The surface this nanobody covers is mostly helical: an exposed patch of leucine and methionine side chains with charged residues around its rim. It belongs to a STAS domain-containing protein from Streptomyces. Nothing here has been tested at the bench, and both the structures and the effects on binding are computed.

Target: MNTQPSARVHSYEERGTFVVVVSGEFDMEEQELLLAAWGEAERRNLPVTAVDLSGVTFGDSSFIHGLSQGWLRHRDSGRKLVLAGPLHPRLEMLLDLTGVLEHFDTVASLADALTDSPEEPAG

Starting nanobody: EVQLVESGGGLVQAGGSLRLSCAASGRTFSILAMGWFRQAPGKERTFVARITWSSGSAYYADSVKGRFTISRDNAKNTVYLQMNSLKPEDTAIYYCAALAQEGLYRLEPYWGQGTQVTVSS

A model of the two together, with the target as the first chain:
């Protein structure tokens, strides 16, 4: 595959959950974007972060590191990091065989991650 | 470019045992891990077990822990799954999987064709 788009990472808050959306092909140059998103999650200090990986087409060892850093930072602060799919089959196999997937609560979609959030704020 | 060939599936009564084998061949630069997944009728494929190639460390899904054992033979590029105390819910197509590192940082997964395991009650 001859693809040149950088990975995109953007984030927002919805229903008391911090959402991080990752898409595209992830390499070392994009690792800083993911780390910055984890920093923003910390500043917002919401109980749950959902990282939507449904748009990720490829990942390498830098992607594995970026996810692991997110897990550690959330664990260390007592916040929950949830992986939202659907995962591209190649990515799912990568995460399973590297042992990374076992560290995360995984849901089938971002919508499912938002319904599993602790509580919508009262109006 | 890695080919995986499974064998050892079949029909067995509950409480019985089966041993699956999967041989890898082809042009592999570095195998990082091999493992097994399964797909029950009408369900999505799920992880069963993996073994890290360099260390031999094994990891199992909770549903099979204590009953299944994964092992490897590095000389033959072969992974095995010993399945004991089989239950009807273990009925599935079992797929061998391998993760190879190809080039500097490229990670490439490979699947086998699958072998049927049927456990009758």
């Amino acid at each position: 595959m001859n693809t040149q788009p950088s990975a995109r990472v953007h984030s927002y808050e919805e229903r008391g959950t911090f959402v991080v959306v990752v898409s595209g092909e992830f390499d070392m140059e994009e690792q800083e974007l993911l780390l910055a998103a984890w920093g923003e999650a910390e500043r917002r200090n919401l109980p749950v972060t959902a990282v939507d990986l449904s748009g990720v087409t490829f990942g390498d060892s830098s992607f594995i590191h970026g996810l692991s850093q997110g897990w550690l930072r959330h664990r260390d602060s007592g916040r929950k990091l949830v992986l939202a799919g659907p995962l591209h089959p190649r990515l799912e196999m990568l995460l399973d065989l590297t042992g990374v997937l076992e560290h995360f609560d995984t849901v089938a979609s971002l919508a499912d991650a938002l319904t599993d959030s602790p509580e919508e704020p009262a109006g | 470019e890695v080919q995986l060939v499974e064998s050892g599936g079949g029909l067995v009564q509950a409480g019985g045992s089966l041993r699956l084998s999967c041989a890898a061949s082809g042009r592999t630069f570095s195998i990082l891990a091999m493992g097994w997944f399964r797909q029950a009728p009408g369900k999505e494929r799920t992880f069963v077990a993996r073994i890290t190639w360099s260390s031999g460390s094994a990891y199992y899904a909770d549903s099979v822990k204590g009953r299944f054992t994964i092992s490897r033979d590095n000389a033959k590029n072969t992974v095995y799954l010993q399945m004991n105390s089989l239950k009807p819910e273990d009925t599935a197509i079992y797929y061998c999987a391998a993760l190879a590192q190809e080039g500097l940082y490229r990670l490439e997964p490979y699947w086998g064709q699958g072998t049927q395991v049927t456990v009758s009650s």

Residues are numbered sequentially along each chain, not by an antibody scheme. Each variant is built on the incumbent, the best design so far, and compared with it.

The first change is p.Arg50Ser, in CDR2. The arginine lies against target Leu97, hydrogen-bonds to the backbone of target Asp96 and forms a salt bridge with target Glu102. The change is predicted to boost binding greatly, and the variant becomes the incumbent. Ser50 gives up the salt bridge but hydrogen-bonds to the backbone of both Asp96 and Leu97. Binder Ala33 now meets Leu97 and binder Tyr59 meets target Gly99, although binder Leu99 loses Leu97. A short hydroxyl side chain probably lets the helix end settle closer.

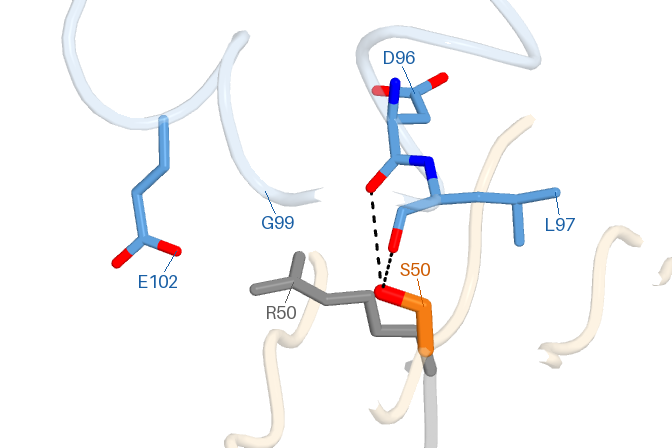
Close-up of p.Arg50Ser with target Asp96, Leu97, Gly99 and Glu102, showing the old side chain in gray, the new one in orange and the target in blue. The close-ups each come from a single predicted structure, whose polar contacts are dashed; the text goes by what most predictions agree on, which may be fewer bonds.

In CDR3, p.Leu107Ser replaces a leucine that rests on target Asp60, Ser61 and Leu94. This is a poorer predicted binder. The serine only grazes target Phe58, Asp60 and Ser61, and binder Tyr105 loses both its contact with target Met28 and its backbone hydrogen bond to Ser61. The leucine's nonpolar bulk seems to steady the neighboring loop.

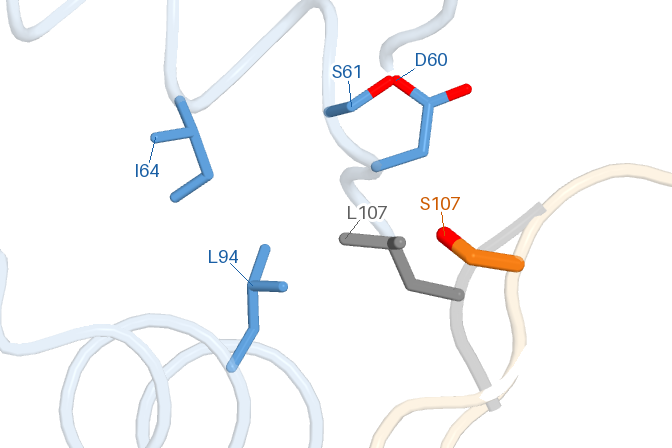
p.Leu107Ser beside target Asp60, Ser61, Ile64 and Leu94.

Next comes p.Ala33Val + p.Ser50Arg + p.Thr52Ile + p.Ser54Asp. Ala33 and Ser50 sit against target Leu97, Thr52 brushes target Leu97 and Thr98, and Ser54 has no lasting contact. The set is predicted to diminish binding sharply. Arg50 regains its salt bridge but loses the hydrogen bond to Leu97, Val33 scarcely reaches that leucine, and Ile52 and Asp54 hold nothing. Binder Tyr59 also leaves the target. Undoing the first change is the likeliest cause, though the others may contribute.

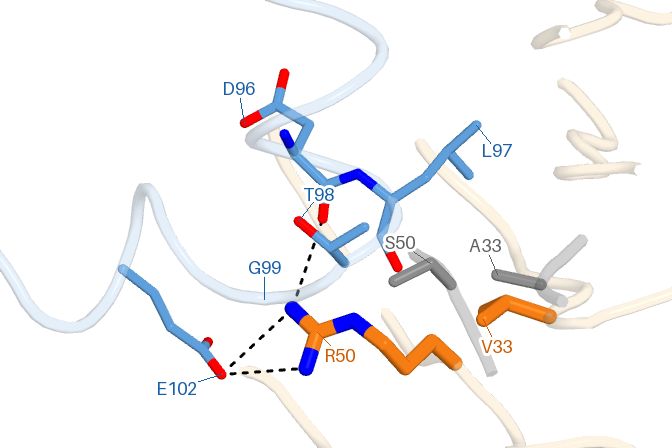
p.Ser50Arg and p.Ala33Val near target Asp96, Leu97, Gly99 and Glu102.

The pair p.Ala33Ser + p.Ser50Arg alters the same CDR1 and CDR2 neighbors of target Leu97. It gives a far poorer predicted binder, with no reliably placed complex. Arginine is again the suspect, so this says little about serine at position 33.

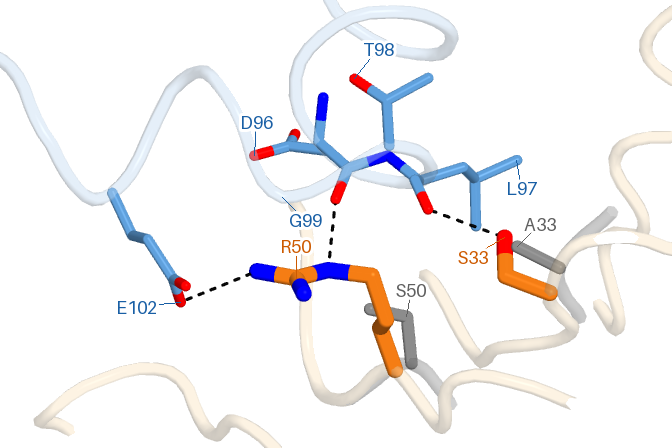
p.Ser50Arg and p.Ala33Ser near target Asp96, Leu97, Thr98 and Glu102.

The variant p.Met34Glu + p.Thr52Ser + p.Ala97Tyr + p.Leu107Phe spans all three CDRs. Met34 and Thr52 lightly touch target Leu97, binder Ala97 presses against it, and Leu107 covers target Leu94. These changes are predicted to diminish binding severely, and the docking becomes uncertain. Tyrosine may not fit where alanine meets the leucine, or glutamate may disturb the nanobody's core, but the effects cannot be separated.

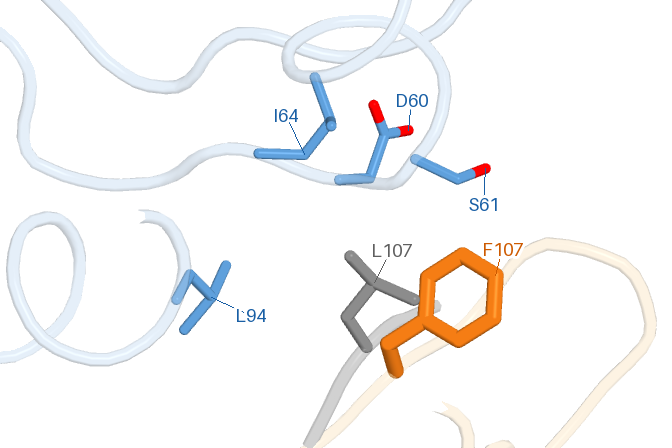
p.Leu107Phe, overlaid on the earlier pose, with target Asp60, Ser61, Ile64 and Leu94.

In p.Gly35Tyr + p.Tyr105Glu, the CDR1 glycine just reaches target Leu97, while the CDR3 tyrosine lies on target Met28 and pairs its backbone with target Ser61. The result is a much poorer predicted binder whose position is unresolved. A ring at position 35 could take up the space Leu97 needs, and Glu105 could be repelled by target Asp60.

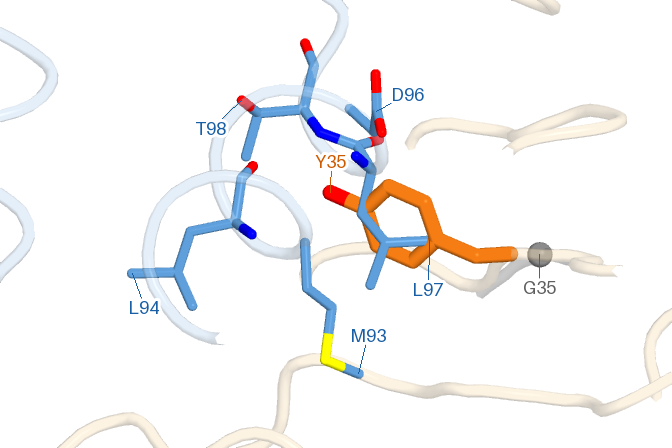
p.Gly35Tyr, overlaid on the earlier pose, with target Met93, Leu94, Asp96 and Leu97.

On its own, p.Met34Pro replaces a CDR1 residue with only a glancing contact to target Leu97. It is predicted to diminish binding greatly, leaving no dependable pose. So small a contact hardly explains this. Methionine here usually points into the nanobody's core, and proline may distort the strand that carries Ala33 and Gly35.

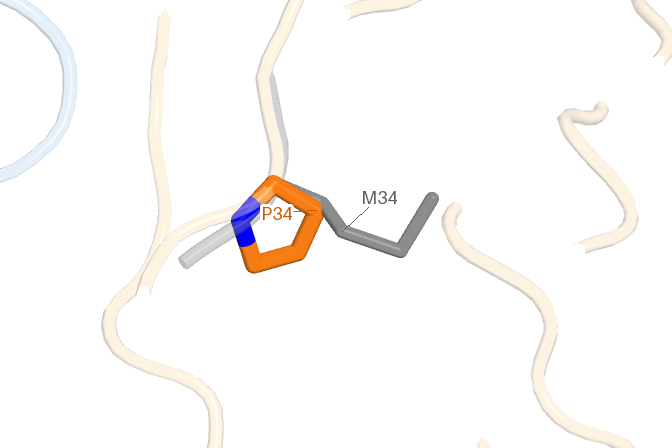
p.Met34Pro, overlaid on the earlier pose, with no target residue close enough to draw.

With p.Ser50Glu, an acid replaces the serine that bonds to the backbone of target Asp96 and Leu97. The variant is a far poorer predicted binder and cannot be placed with confidence. Glutamate is longer, cannot donate a side-chain hydrogen bond when charged, and would face an acidic rim. Since arginine also does badly, size probably matters as well as charge.

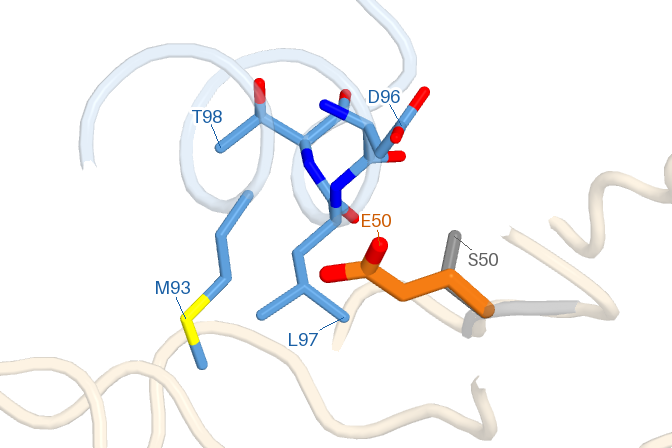
p.Ser50Glu, overlaid on the earlier pose, with target Met93, Asp96, Leu97 and Thr98.

The combination p.Tyr59His + p.Leu107Ala changes a CDR2 tyrosine lying over target Gly99 and Glu102, along with the leucine on target Asp60, Ser61 and Leu94. It is predicted to diminish binding. His59 keeps Gly99 and hydrogen-bonds to Glu102, but Ala107 merely skims target Phe58, and binder Tyr105 again lets go of Met28 and Ser61. The resemblance to p.Leu107Ser points to the missing leucine.

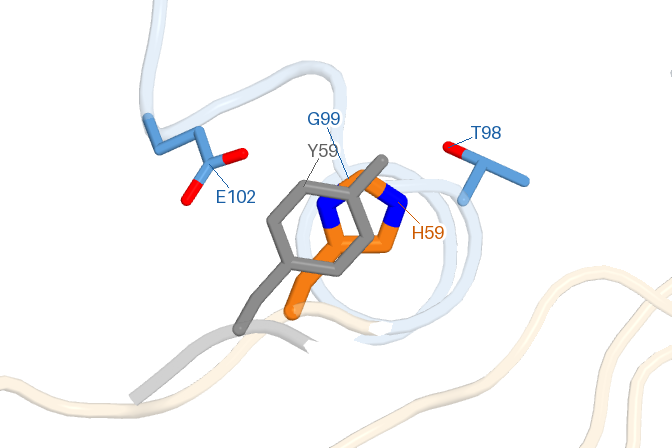
p.Tyr59His beside target Thr98, Gly99 and Glu102.

Both sites in p.Gly35Lys + p.Ser50Thr border target Leu97, the glycine loosely and the serine through a hydrogen bond. This is a much poorer predicted binder, with no settled arrangement on the target. Threonine keeps a hydroxyl but adds a methyl group, and lysine brings length and charge to a nonpolar spot. Either could crowd the leucine.

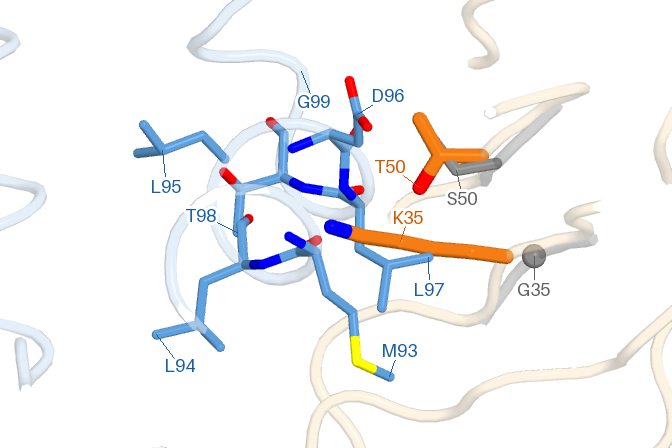
p.Ser50Thr and p.Gly35Lys, overlaid on the earlier pose, with target Met93 through Gly99.

In p.Ala58Pro + p.Tyr105Thr, the CDR2 alanine has no regular target contact, and the tyrosine engages target Met28 and the backbone of target Ser61. The pair is predicted to boost binding, and both changes pass into the new incumbent. Thr105 keeps the backbone bond, and it also rests against target Asp60 and hydrogen-bonds to it. A compact hydroxyl side chain plausibly suits this acidic loop. Pro58 stays off the target but might stiffen the binder, so the credit cannot be assigned to either alone.

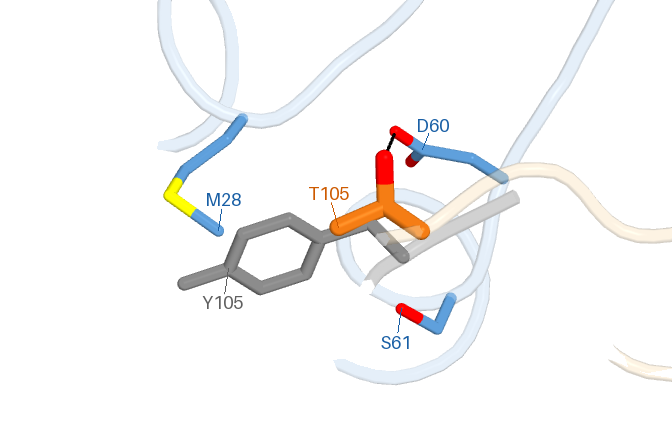
p.Tyr105Thr with target Met28, Asp60 and Ser61.

The set p.Ser50Ala + p.Thr105Phe + p.Arg106Leu + p.Pro109Tyr alters the serine at target Asp96 and Leu97, the threonine at target Asp60, an arginine on target Phe58, and a proline on target Arg90 and Met93. The outcome is a far poorer predicted binder with no trustworthy pose. Two hydrogen-bonding hydroxyls disappear while CDR3 gains bulky rings, and any of these could be responsible.

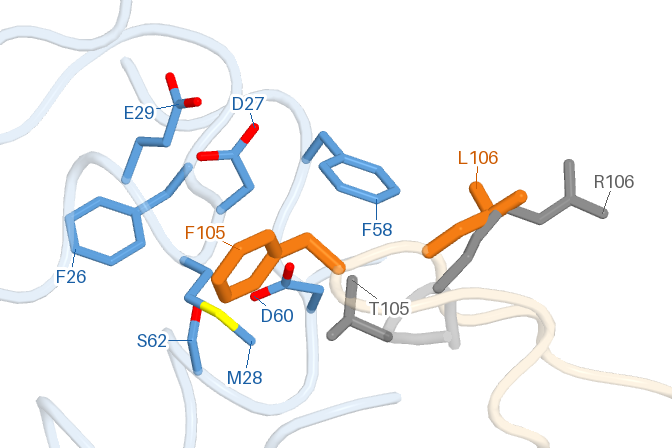
p.Thr105Phe and p.Arg106Leu, overlaid on the earlier pose, with target Met28, Phe58, Asp60 and Ser62.

At the end of CDR3, p.Tyr110Asn swaps out a residue that only brushes target Met93. The swap is predicted to diminish binding. Asn110 makes no stable contact. Binder Arg106 gains a salt bridge with target Glu25 and binder Pro109 reaches target Leu97, but Thr105 loses its hold on Asp60 and Ser61. The tyrosine probably supports the shape of the loop.

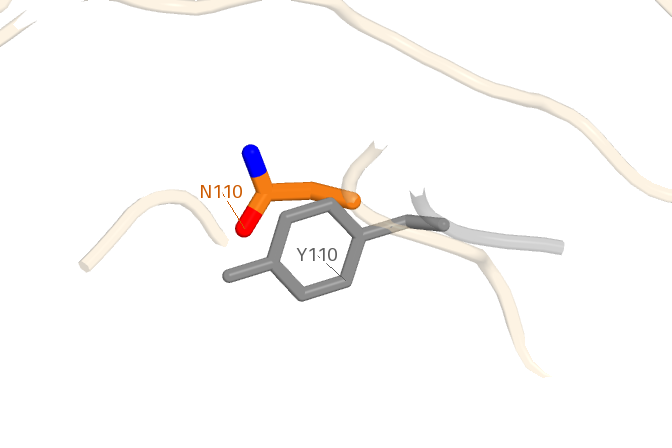
p.Tyr110Asn, with no target residue close enough to draw.

The changes in p.Ser50Asn + p.Arg106Lys preserve polarity at the serine facing target Asp96 and Leu97, and charge at the arginine on target Phe58. They make a much poorer predicted binder, and its placement is unclear. Asparagine can donate hydrogen bonds but may be too large for the serine's niche. A cost from the lysine cannot be excluded.

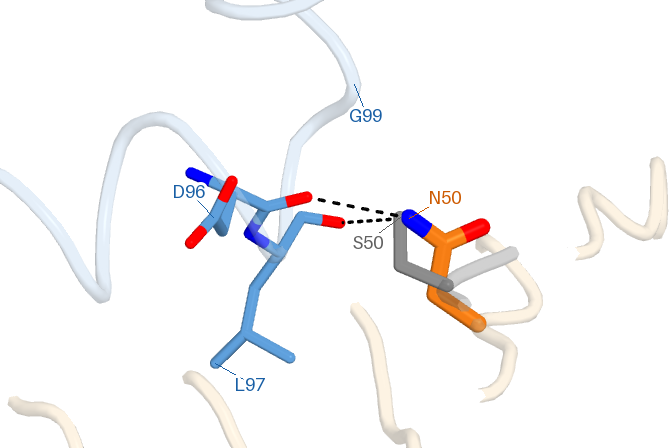
p.Ser50Asn beside target Asp96, Leu97 and Gly99.

With p.Ser50Arg + p.Thr105Tyr, the starting residues replace the hydroxyl side chains at target Leu97 and Asp60. This is predicted to diminish binding heavily. Arg50 bridges to target Glu102, Tyr105 returns to target Met28, and binder Leu99 regains Leu97. However, the hydrogen bonds from these positions to Leu97 and Asp60 vanish, as do binder Tyr59's contact with target Gly99 and binder Leu107's backbone bond to target Arg90. Once more, the salt bridge seems a poor trade for a close fit.

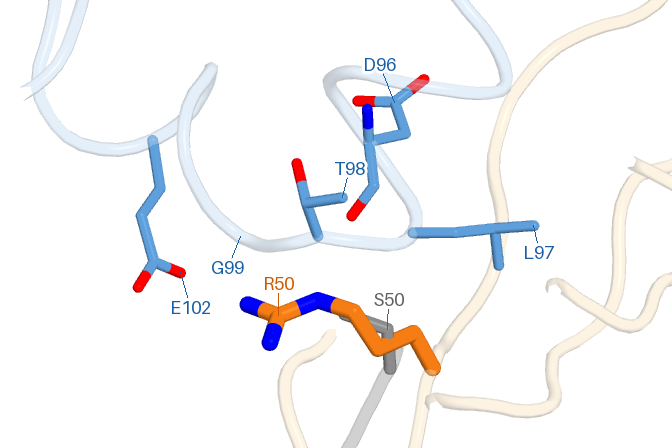
p.Ser50Arg with target Asp96, Leu97, Thr98, Gly99 and Glu102.

The variant p.Phe29Ser + p.Ala33Ser + p.Tyr59Ala + p.Pro109Glu replaces a CDR1 phenylalanine with no steady contact, the alanine on target Leu97, the tyrosine over target Gly99 and Glu102, and the proline on target Arg90 and Met93. It is a better predicted binder and takes over as incumbent with all four changes. Ser33 hydrogen-bonds to the backbone of Leu97, and binder Leu99 returns to that leucine. Glu109 keeps the proline's contacts and forms a salt bridge with Arg90, which binder Glu108 gives up. Ser29 remains off the target and Ala59 hardly reaches it. The new bonds at positions 33 and 109 are plausible sources of the gain, though neither is isolated.

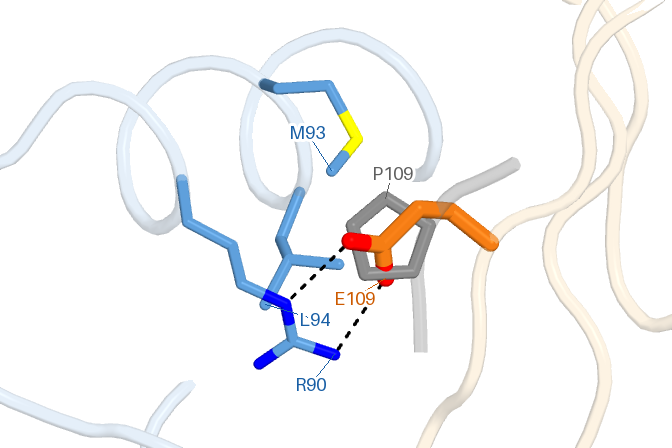
p.Pro109Glu with target Arg90, Met93 and Leu94.

In p.Ser33Thr + p.Leu99Val + p.Thr105Val + p.Leu107Asp, every site is in contact: Ser33 with target Leu97, Leu99 with target Leu94 and Leu97, Thr105 with target Met28, Asp60 and Ser61, and Leu107 with target Asp60, Ser61 and Arg90. The set is predicted to diminish binding drastically, and no convincing complex emerges. Val105 lacks the hydroxyl, Asp107 would put like charges together near Asp60, and the other changes may spoil the fit around Leu97.

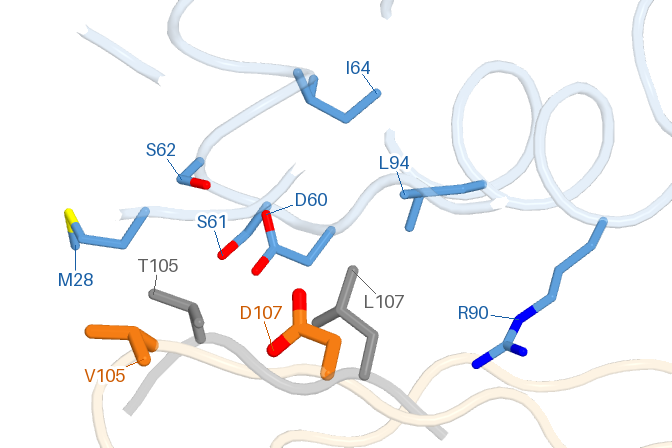
p.Leu107Asp and p.Thr105Val, overlaid on the earlier pose, with target Met28, Asp60, Ser61, Arg90 and Leu94.

The CDR2 pair p.Ser54Asp + p.Ala59Tyr changes a serine that stays clear of the target and an alanine that grazes target Gly99 and Glu102. Predicted binding is essentially unchanged, and the incumbent stays. Tyr59 lies on both residues again, while Asp54 finds no partner. Unless the two effects cancel, this edge contact adds little.

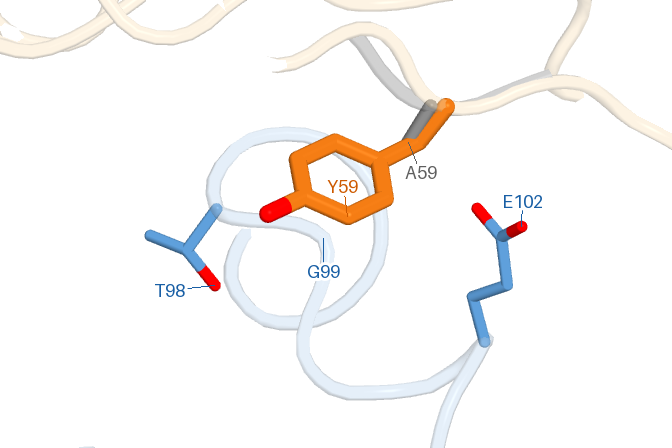
p.Ala59Tyr beside target Thr98, Gly99 and Glu102.

The best design overall is p.Phe29Ser + p.Ala33Ser + p.Arg50Ser + p.Ala58Pro + p.Tyr59Ala + p.Tyr105Thr + p.Pro109Glu. It is a far better predicted binder than the start, although its modelled interface is only moderately certain.

Final nanobody: EVQLVESGGGLVQAGGSLRLSCAASGRTSSILSMGWFRQAPGKERTFVASITWSSGSPAYADSVKGRFTISRDNAKNTVYLQMNSLKPEDTAIYYCAALAQEGLTRLEEYWGQGTQVTVSS

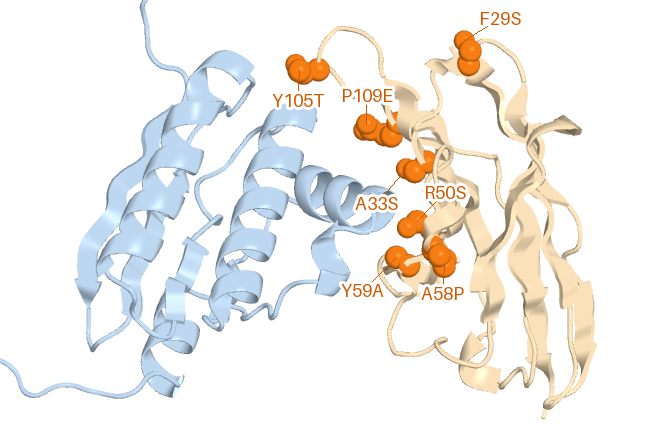
The final complex, with the target in pale blue, the binder in pale orange and the side chains that differ from the start as orange spheres.

The predictions favor a snug pocket for target Leu97. Binder Phe37, Ala97 and Leu99 supply its nonpolar lining, while Phe47 meets target Asp96 and Trp111 meets target Met93. Small hydroxyl side chains bond to the target backbone here: serine at position 50, the best-supported preference, and more tentatively serine at 33. In CDR3, the predictions favor leucine at 107 and, with less direct evidence, threonine at 105 for target Asp60 and glutamate at 109 for target Arg90. Binder Leu104 covers target Met28, and position 59 appears tolerant.

The predictions argue against long, charged residues at position 50, even when they offer a salt bridge, and against shrinking Leu107. Bulk at binder positions 35 and 97 also looks unfavorable, though it appears only alongside other changes. They also favor keeping Met34 and Tyr110, which hardly touch the target but probably hold the contacting residues in place.